# Editing a minibinder against a Band 7 domain-containing protein

The target is a Band 7 domain-containing protein from Protostomia.

Target sequence: MTLQVESPCVYTSQGVPISVTGIAQVKIQGQNEDMLLTACEQFLGKQESEIQHIALVTLEGHQRAIMGSMTVEEIYKDRKKFSKQVFEVASSDLVNMGITVVSYTLKDIRDEE

Starting binder sequence: NNFEFFMRILRRFERYLERYRAAGIALPDPRELFADLSDAEFDEAKLILRVLYRHEIRAELARRRRQQ

Predicted complex (target, then binder):
């Protein structure tokens, strides 16, 4: 599943407003019984749209928090560092719902000034 | 589409489980229930179904504890 993670007009650690669009790929681990059990427990009684929304809100929250912890220069010059931090924190949260983050890519950075 | 496949298996299982629990009848043979799947797809669904049966066993044990 591909998720577009929007964070419009977020202030960096310097108080500079920027907007970020990230692309996340998430999946269910079909080969891991413990993760499948967790996913089953979390997904029973929910629609796919509800699960997608929870994953998206989780990713948006982590993306915003990491944007606020970095400078504009760090985000622009070292996109790999930004993407790695979002990926790592989001992966640790989503695994508790039986969801694996396959990848996170920084698609676009926009200056709001 | 791994998410869509998982949700399809889950929804079909929930629908049949509800009907068979209410009637007191065992679930049908999983291969017949998912006859529309290829052998590779069924192998993936079989693992999901094993996990779902384990989940249902845990839920049944929890219900028995509350009744005691």
């Amino acid at each position: 599943m591909t998720l577009q993670v929007e964070s419009p007009c977020v202030y960096t650690s310097q108080g500079v407003p920027i907007s970020v669009t990230g692309i996340a790929q998430v999946k269910i681990q079909g080969q891991n019984e413990d993760m499948l059990l967790t996913a089953c427990e979390q997904f029973l009684g929910k629609q796919e749209s509800e699960i997608q929304h929870i994953a998206l809100v989780t990713l948006e929250g982590h993306q915003r928090a990491i944007m606020g912890s970095m400078t504009v220069e760090e985000i622009y010059k070292d996109r790999k560092k930004f993407s790695k931090q979002v990926f790592e924190v989001a992966s640790s949260d989503l695994v508790n719902m039986g969801i694996t983050v396959v990848s996170y890519t920084l698609k676009d950075i926009r200056d709001e000034e | 589409n791994n998410f869509e496949f998982f949700m399809r298996i889950l929804r079909r299982f929930e629908r049949y489980l509800e009907r068979y629990r209410a009637a007191g009848i065992a679930l049908p043979d999983p291969r017949e229930l998912f006859a529309d799947l290829s052998d590779a797809e069924f192998d993936e669904a079989k693992l999901i179904l094993r996990v779902l049966y384990r989940h249902e066993i845990r839920a049944e044990l929890a219900r028995r504890r509350r009744q005691q």

Every structure here is a prediction, and every verdict on binding is computed from those structures rather than measured.

## Round 1: Leu10Ile + Arg54Glu + His55Glu

What happens when one edit in the binder's helix 1 is paired with two in helix 2? The combination is predicted to be deleterious compared with the starting design, which remains the reference, the best design so far.

In the reference, Leu10 rests on the target's Phe43 and Leu44, Arg54 forms a salt bridge with target Glu33, and His55 lies against target Glu41. The variant cannot be placed reliably on the target. Two new negative charges facing glutamates could cause repulsion, but no single edit can be blamed.

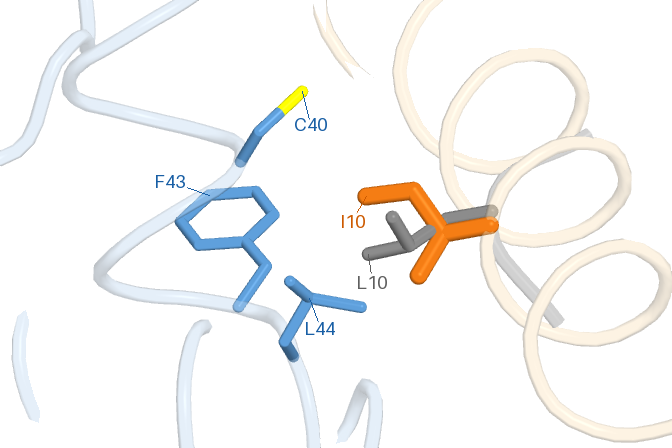
Leu10Ile near target Cys40, Phe43 and Leu44, with the old side chain in gray, the new one in orange and the target's residues in blue. Here and below, any dashes link polar atoms that lie close in one sampled model; the description keeps to bonds found in a majority of the models.

## Round 2: Leu47Ile

Does it matter where this helix 2 side chain branches? The edit is predicted to be neutral, so Leu47 stays.

The binder's leucine touches the target's Gln31, Glu33 and Leu36, while isoleucine keeps only Leu36. The contacts with the polar residues appear to be dispensable.

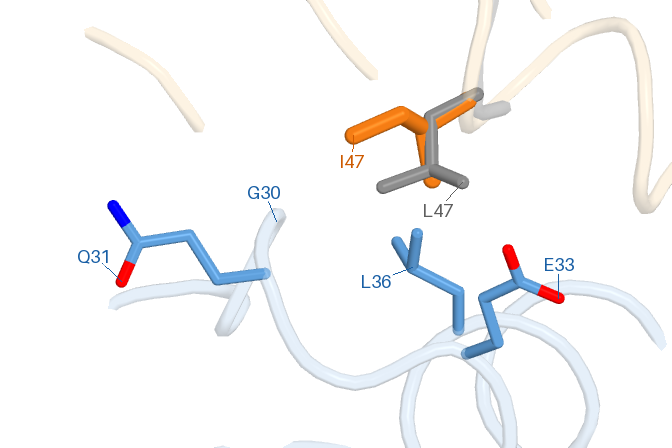
Leu47Ile with target Gly30, Gln31, Glu33 and Leu36.

## Round 3: Glu44Gln

What does removing a negative charge from helix 2 do? The variant comes out level in the prediction, and the reference is unchanged.

Neither glutamate nor glutamine at binder position 44 makes lasting contact with the target, which probably explains the indifference.

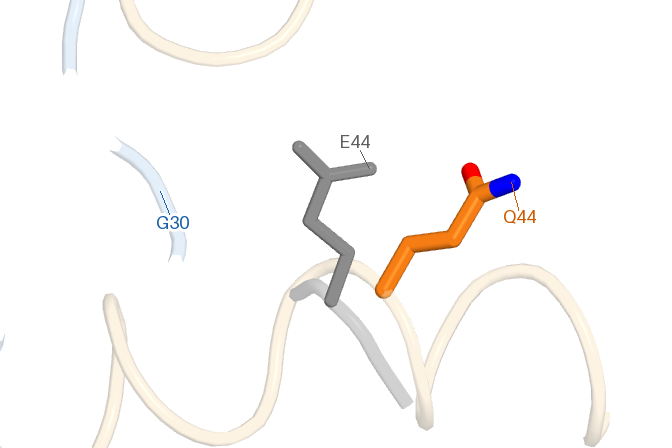
Glu44Gln with target Gly30.

## Round 4: His55Ile

How does a hydrophobic residue fare in place of helix 2's histidine? It comes out ahead in the prediction, and the Ile55 design becomes the reference.

Histidine meets only the target's Glu41. Isoleucine keeps that contact and adds Leu37, Cys40 and Leu44. This stretch of the target is largely nonpolar, so an aliphatic side chain likely covers it better than a polar ring does.

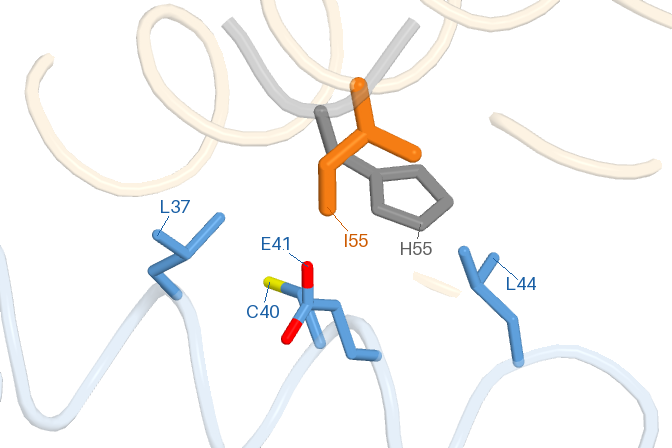
His55Ile with target Leu37, Cys40, Glu41 and Leu44.

## Round 5: Leu47Tyr

What about an aromatic ring at binder position 47? Tyrosine is predicted to be deleterious and is dropped.

It still reaches the target's Gln31 and Glu33 but loses Leu36, the hydrophobic partner that both leucine and isoleucine touch. The ring may be too bulky to settle in the same place.

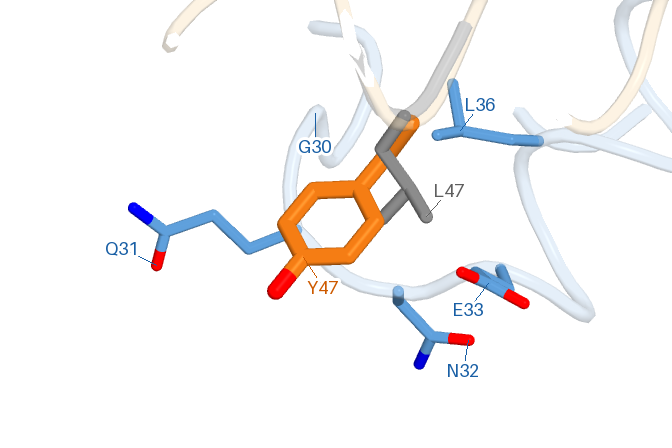
Leu47Tyr with target Gly30, Gln31, Asn32, Glu33 and Leu36.

## Round 6: Phe6Lys

Can a charged side chain replace this phenylalanine in helix 1? The variant comes out far behind in the prediction and is set aside.

The binder's Phe6 sits among the target's Ile28, Leu36, Ala39, Cys40 and Phe43. With lysine, the model finds no convincing arrangement of the complex. A likely reason is the cost of burying a charge in a greasy patch with nothing to pair it with.

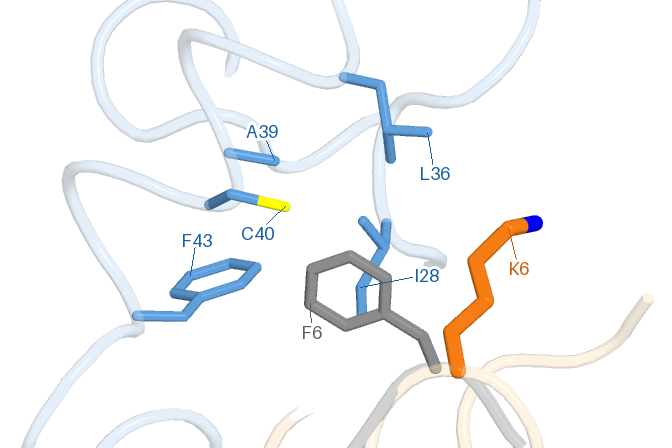
Phe6Lys with target Ile28, Leu36, Ala39, Cys40 and Phe43.

## Round 7: Glu14Ile

How does isoleucine do in place of a glutamate farther along helix 1? The edit is predicted to be deleterious, and Glu14 stays.

The binder's glutamate leans on target Leu44 and hydrogen-bonds to the backbone of target Gly45. Isoleucine preserves the Leu44 contact, but its side chain cannot form that bond. The binder's Leu52 also loses touch with Leu44, so the cost may extend to helix 2.

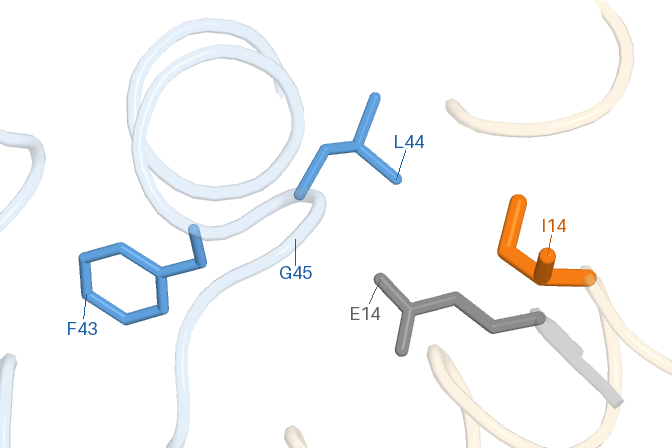
Glu14Ile with target Phe43, Leu44 and Gly45.

## Round 8: Asn1Trp

What does a large aromatic do at the binder's N-terminus? It is predicted to be strongly deleterious, so the reference keeps Asn1.

The asparagine lies in a loop against the target's Lys27, whereas the tryptophan variant has no dependable position on the target. Crowding is possible, but the loss of this modest contact does not explain so large an effect.

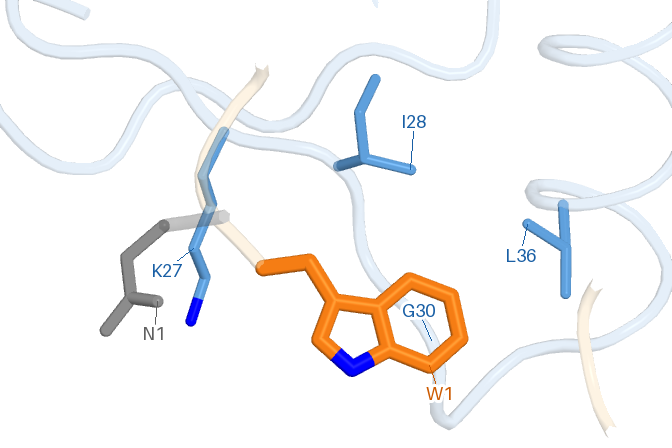
Asn1Trp with target Lys27, Ile28, Gly30 and Leu36.

## Round 9: Phe6Leu

What if binder position 6 shrinks but stays hydrophobic? Leucine is predicted to be beneficial and joins Ile55 in the new reference.

Leu6 keeps the target's Ile28 and Phe43 while giving up Leu36, Ala39 and Cys40. Meanwhile, the binder's Leu10 gains contact with Cys40. The smaller side chain may let helix 1 seat more comfortably, while still supplying the nonpolar character that lysine lacks. A residue with fewer contacts can make for a better overall fit.

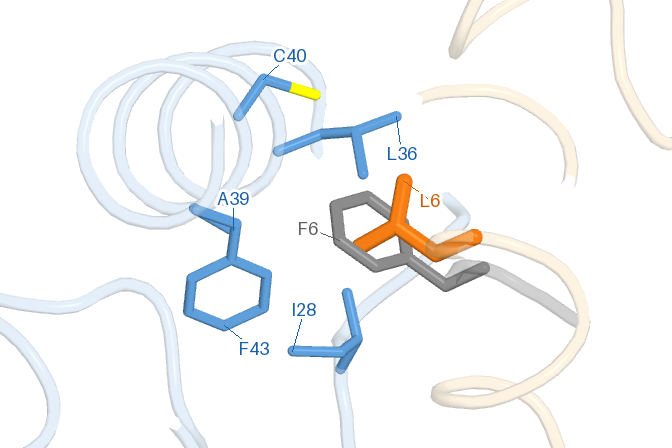
Phe6Leu with target Ile28, Leu36, Ala39, Cys40 and Phe43.

## Round 10: Glu14Asp

Is a shorter acid equivalent at binder position 14? Aspartate comes out behind in the prediction and is not kept.

It only grazes the target's Leu44 and Gly45, and the backbone hydrogen bond is gone. The binder's Ile55 loses Leu44 as well. With the charge unchanged, the result suggests that glutamate's extra carbon provides necessary reach.

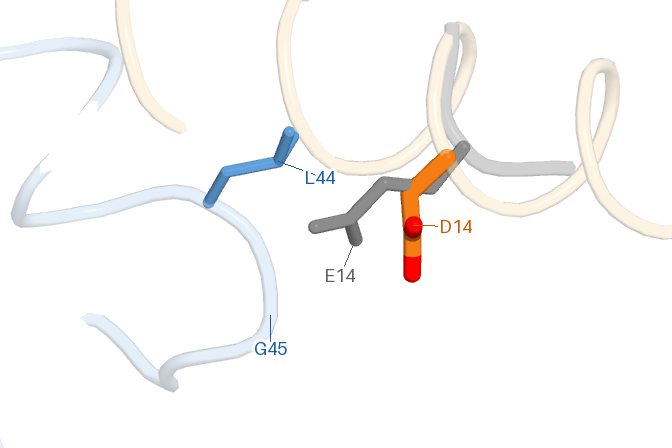
Glu14Asp with target Leu44 and Gly45.

## Round 11: Val51Thr

What follows from swapping a methyl group for a hydroxyl in helix 2? The edit is predicted to be strongly deleterious, and Val51 remains.

The binder's valine nestles against the target's Leu36, Leu37 and Cys40. Threonine has nearly the same shape but loses Leu36. Elsewhere, binder Leu10 loses Cys40, and binder Arg54 loses its salt bridge with target Glu33. A polar group in this hydrophobic spot seems to unsettle both helices.

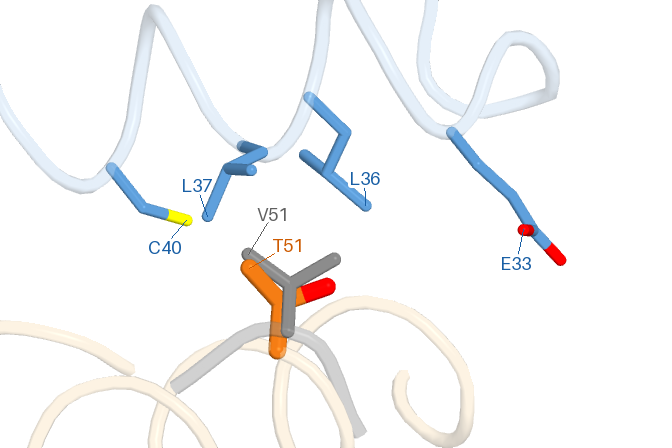
Val51Thr with target Glu33, Leu36, Leu37 and Cys40.

## Round 12: Glu4Pro + Glu44Gln + Arg54Tyr

How do a proline early in helix 1 and two edits in helix 2 fare together? They come out ahead in the prediction, and all three enter the reference.

Binder position 54 trades its salt bridge with target Glu33 for a tyrosine resting on target Leu37. Pro4, like the glutamate before it, merely brushes target Glu48, and Gln44 stays clear of the target. The binder's Phe3 loses contact with target Ile99.

Tyrosine may help by covering nonpolar surface, and proline is often tolerated in a helix's first turn. Neither is tried alone, though, and Glu44Gln is neutral in round 3, so the gain belongs to the set.

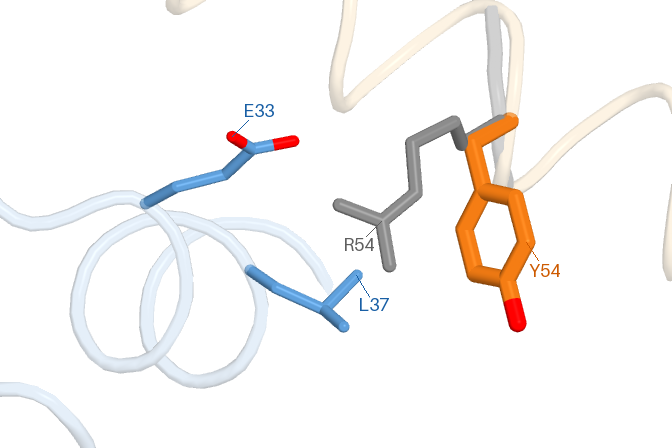
Arg54Tyr with target Glu33 and Leu37.

## Round 13: Asn1Asp + Leu47Phe + Arg50Gln

What comes of an acidic first residue combined with two helix 2 edits? The trio is predicted to be strongly deleterious and is discarded.

In the current reference, the binder's Asn1 touches target Met1, and aspartate adds a hydrogen bond to that residue's backbone. Phe47 keeps the target's Glu33 and Leu36 but loses Gln31. The binder's Arg50 forms a salt bridge with Glu33, which glutamine gives up without finding another partner. Either the lost charge pair or the bulky ring could be responsible, and this round cannot separate the edits.

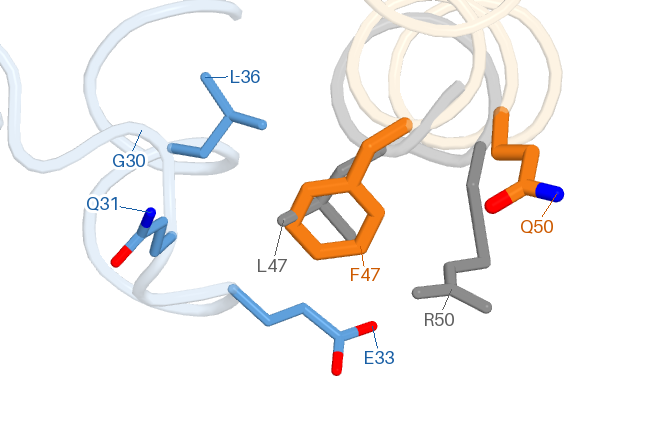
Leu47Phe and Arg50Gln with target Gly30, Gln31, Glu33 and Leu36.

## Round 14: Leu47Ala

What if most of the side chain at binder position 47 is removed? The prediction is essentially a tie, and the reference keeps leucine.

Alanine only skims the target's Gly30, Glu33 and Leu36, where leucine makes fuller contact with Gln31, Glu33 and Leu36. This position evidently contributes little, so tyrosine's penalty more likely reflects bulk than the lost Leu36 contact.

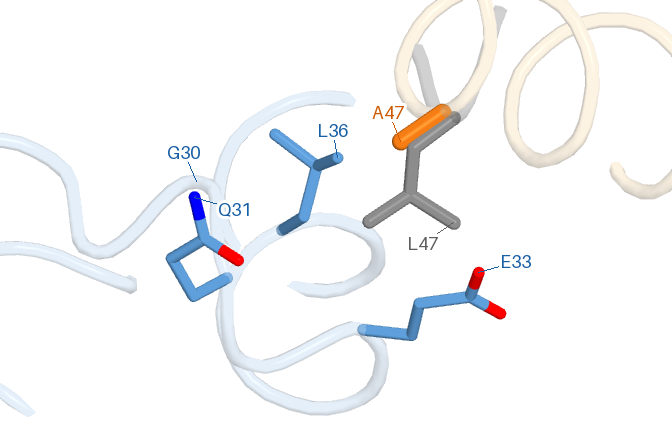
Leu47Ala with target Gly30, Gln31, Glu33 and Leu36.

## Round 15: Glu14Phe

Does an aromatic suit binder position 14? Phenylalanine comes out far behind in the prediction, leaving Glu14 in place.

Glutamate's contact with target Leu44 and its hydrogen bond to the Gly45 backbone give way to a complex too uncertain to interpret. Like isoleucine and aspartate, phenylalanine probably fails to supply that bond, and its size may add a further cost.

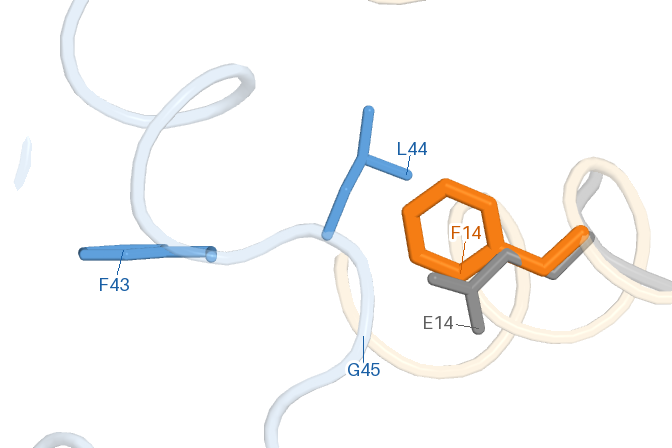
Glu14Phe, with the variant laid onto the earlier design's pose, near target Phe43, Leu44 and Gly45.

## Round 16: Leu10Ile + Arg11Ile + Leu52Pro

What do two isoleucines in helix 1 and a proline in helix 2 do? Together they are predicted to be strongly deleterious, and none is carried forward.

In the reference, the binder's Leu10 meets target Cys40, Phe43 and Leu44. Its Arg11 lightly contacts target Lys46 and Gln47, and its Leu52 sits on Cys40 and Leu44. The variant yields no trustworthy binding arrangement. Proline in mid-helix is a natural suspect because it interrupts backbone hydrogen bonding. However, Leu10Ile also appears in round 1's losing combination and cannot be cleared.

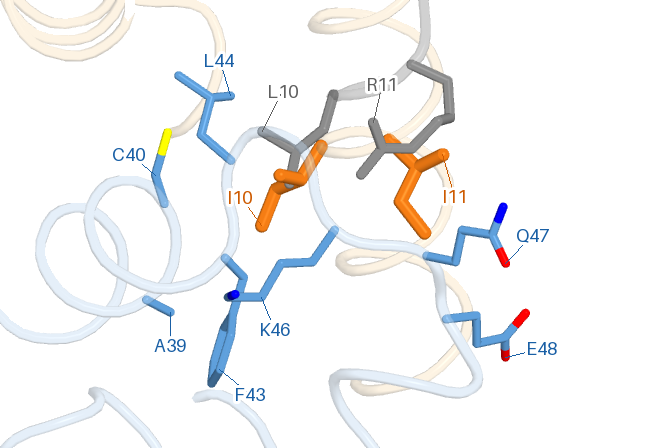
Leu10Ile and Arg11Ile with target Ala39, Cys40, Phe43, Leu44, Lys46, Gln47 and Glu48.

## Round 17: Leu47Phe

How does phenylalanine at binder position 47 fare on its own? It comes out far behind in the prediction, so Leu47 stays.

The ring touches the same target residues as leucine: Gln31, Glu33 and Leu36. Elsewhere, binder Asn1 gains a hydrogen bond to the backbone of target Met1, and binder Met7 loses target Phe43. These changes hardly explain the size of the drop, though they hint that the ring shifts the binder. This edit alone could account for round 13's result, which leaves the worth of Arg50 unsettled.

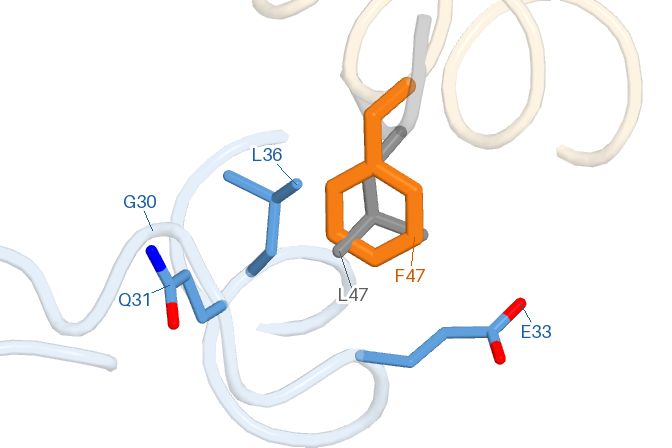
Leu47Phe with target Gly30, Gln31, Glu33 and Leu36.

## The resulting design

The best design is the reference from round 12, carrying Glu4Pro + Phe6Leu + Glu44Gln + Arg54Tyr + His55Ile. It comes out far ahead of the start in the prediction, and its interface is modelled with confidence.

Final binder sequence: NNFPFLMRILRRFERYLERYRAAGIALPDPRELFADLSDAEFDQAKLILRVLYYIEIRAELARRRRQQ

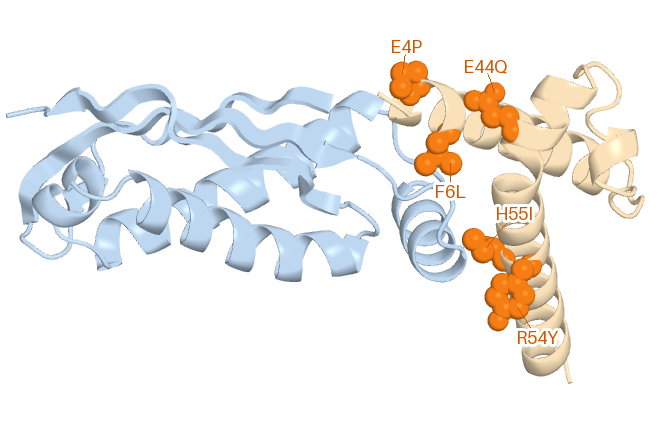
The whole final complex, with the target in pale blue, the binder in pale orange and the side chains that differ from the start as orange spheres.

## What this target wants from a binder

The predictions favor a hydrophobic core covering the target's Ile28, Leu36, Leu37, Cys40, Phe43 and Leu44. Binder helix 1 supplies Phe3, Leu6, Met7 and Leu10, and helix 2 supplies Ile48, Val51, Leu52, Tyr54 and Ile55. The clearest evidence is for aliphatic side chains: leucine over phenylalanine at 6, valine over threonine at 51 and isoleucine over histidine at 55. Tyr54 is supported only as part of a combination.

Around that core, the predictions favor glutamate at binder position 14, apparently for its reach to the target's Gly45 backbone. The binder's Asn2 hydrogen-bonds to the backbone of target Ile28, and its Arg50 and Arg58 pair with target Glu33 and Glu41, though none of these is tested in isolation. Binder position 47 accepts leucine, isoleucine or alanine, and position 44 takes glutamate or glutamine.

The predictions disfavor charged or polar groups in the core at binder positions 6 and 51, aromatic rings at 1, 14 and 47, and a shorter or aliphatic replacement for Glu14. Acids facing the target's glutamates and proline in the middle of helix 2 are also suspect, although each appears only alongside other edits.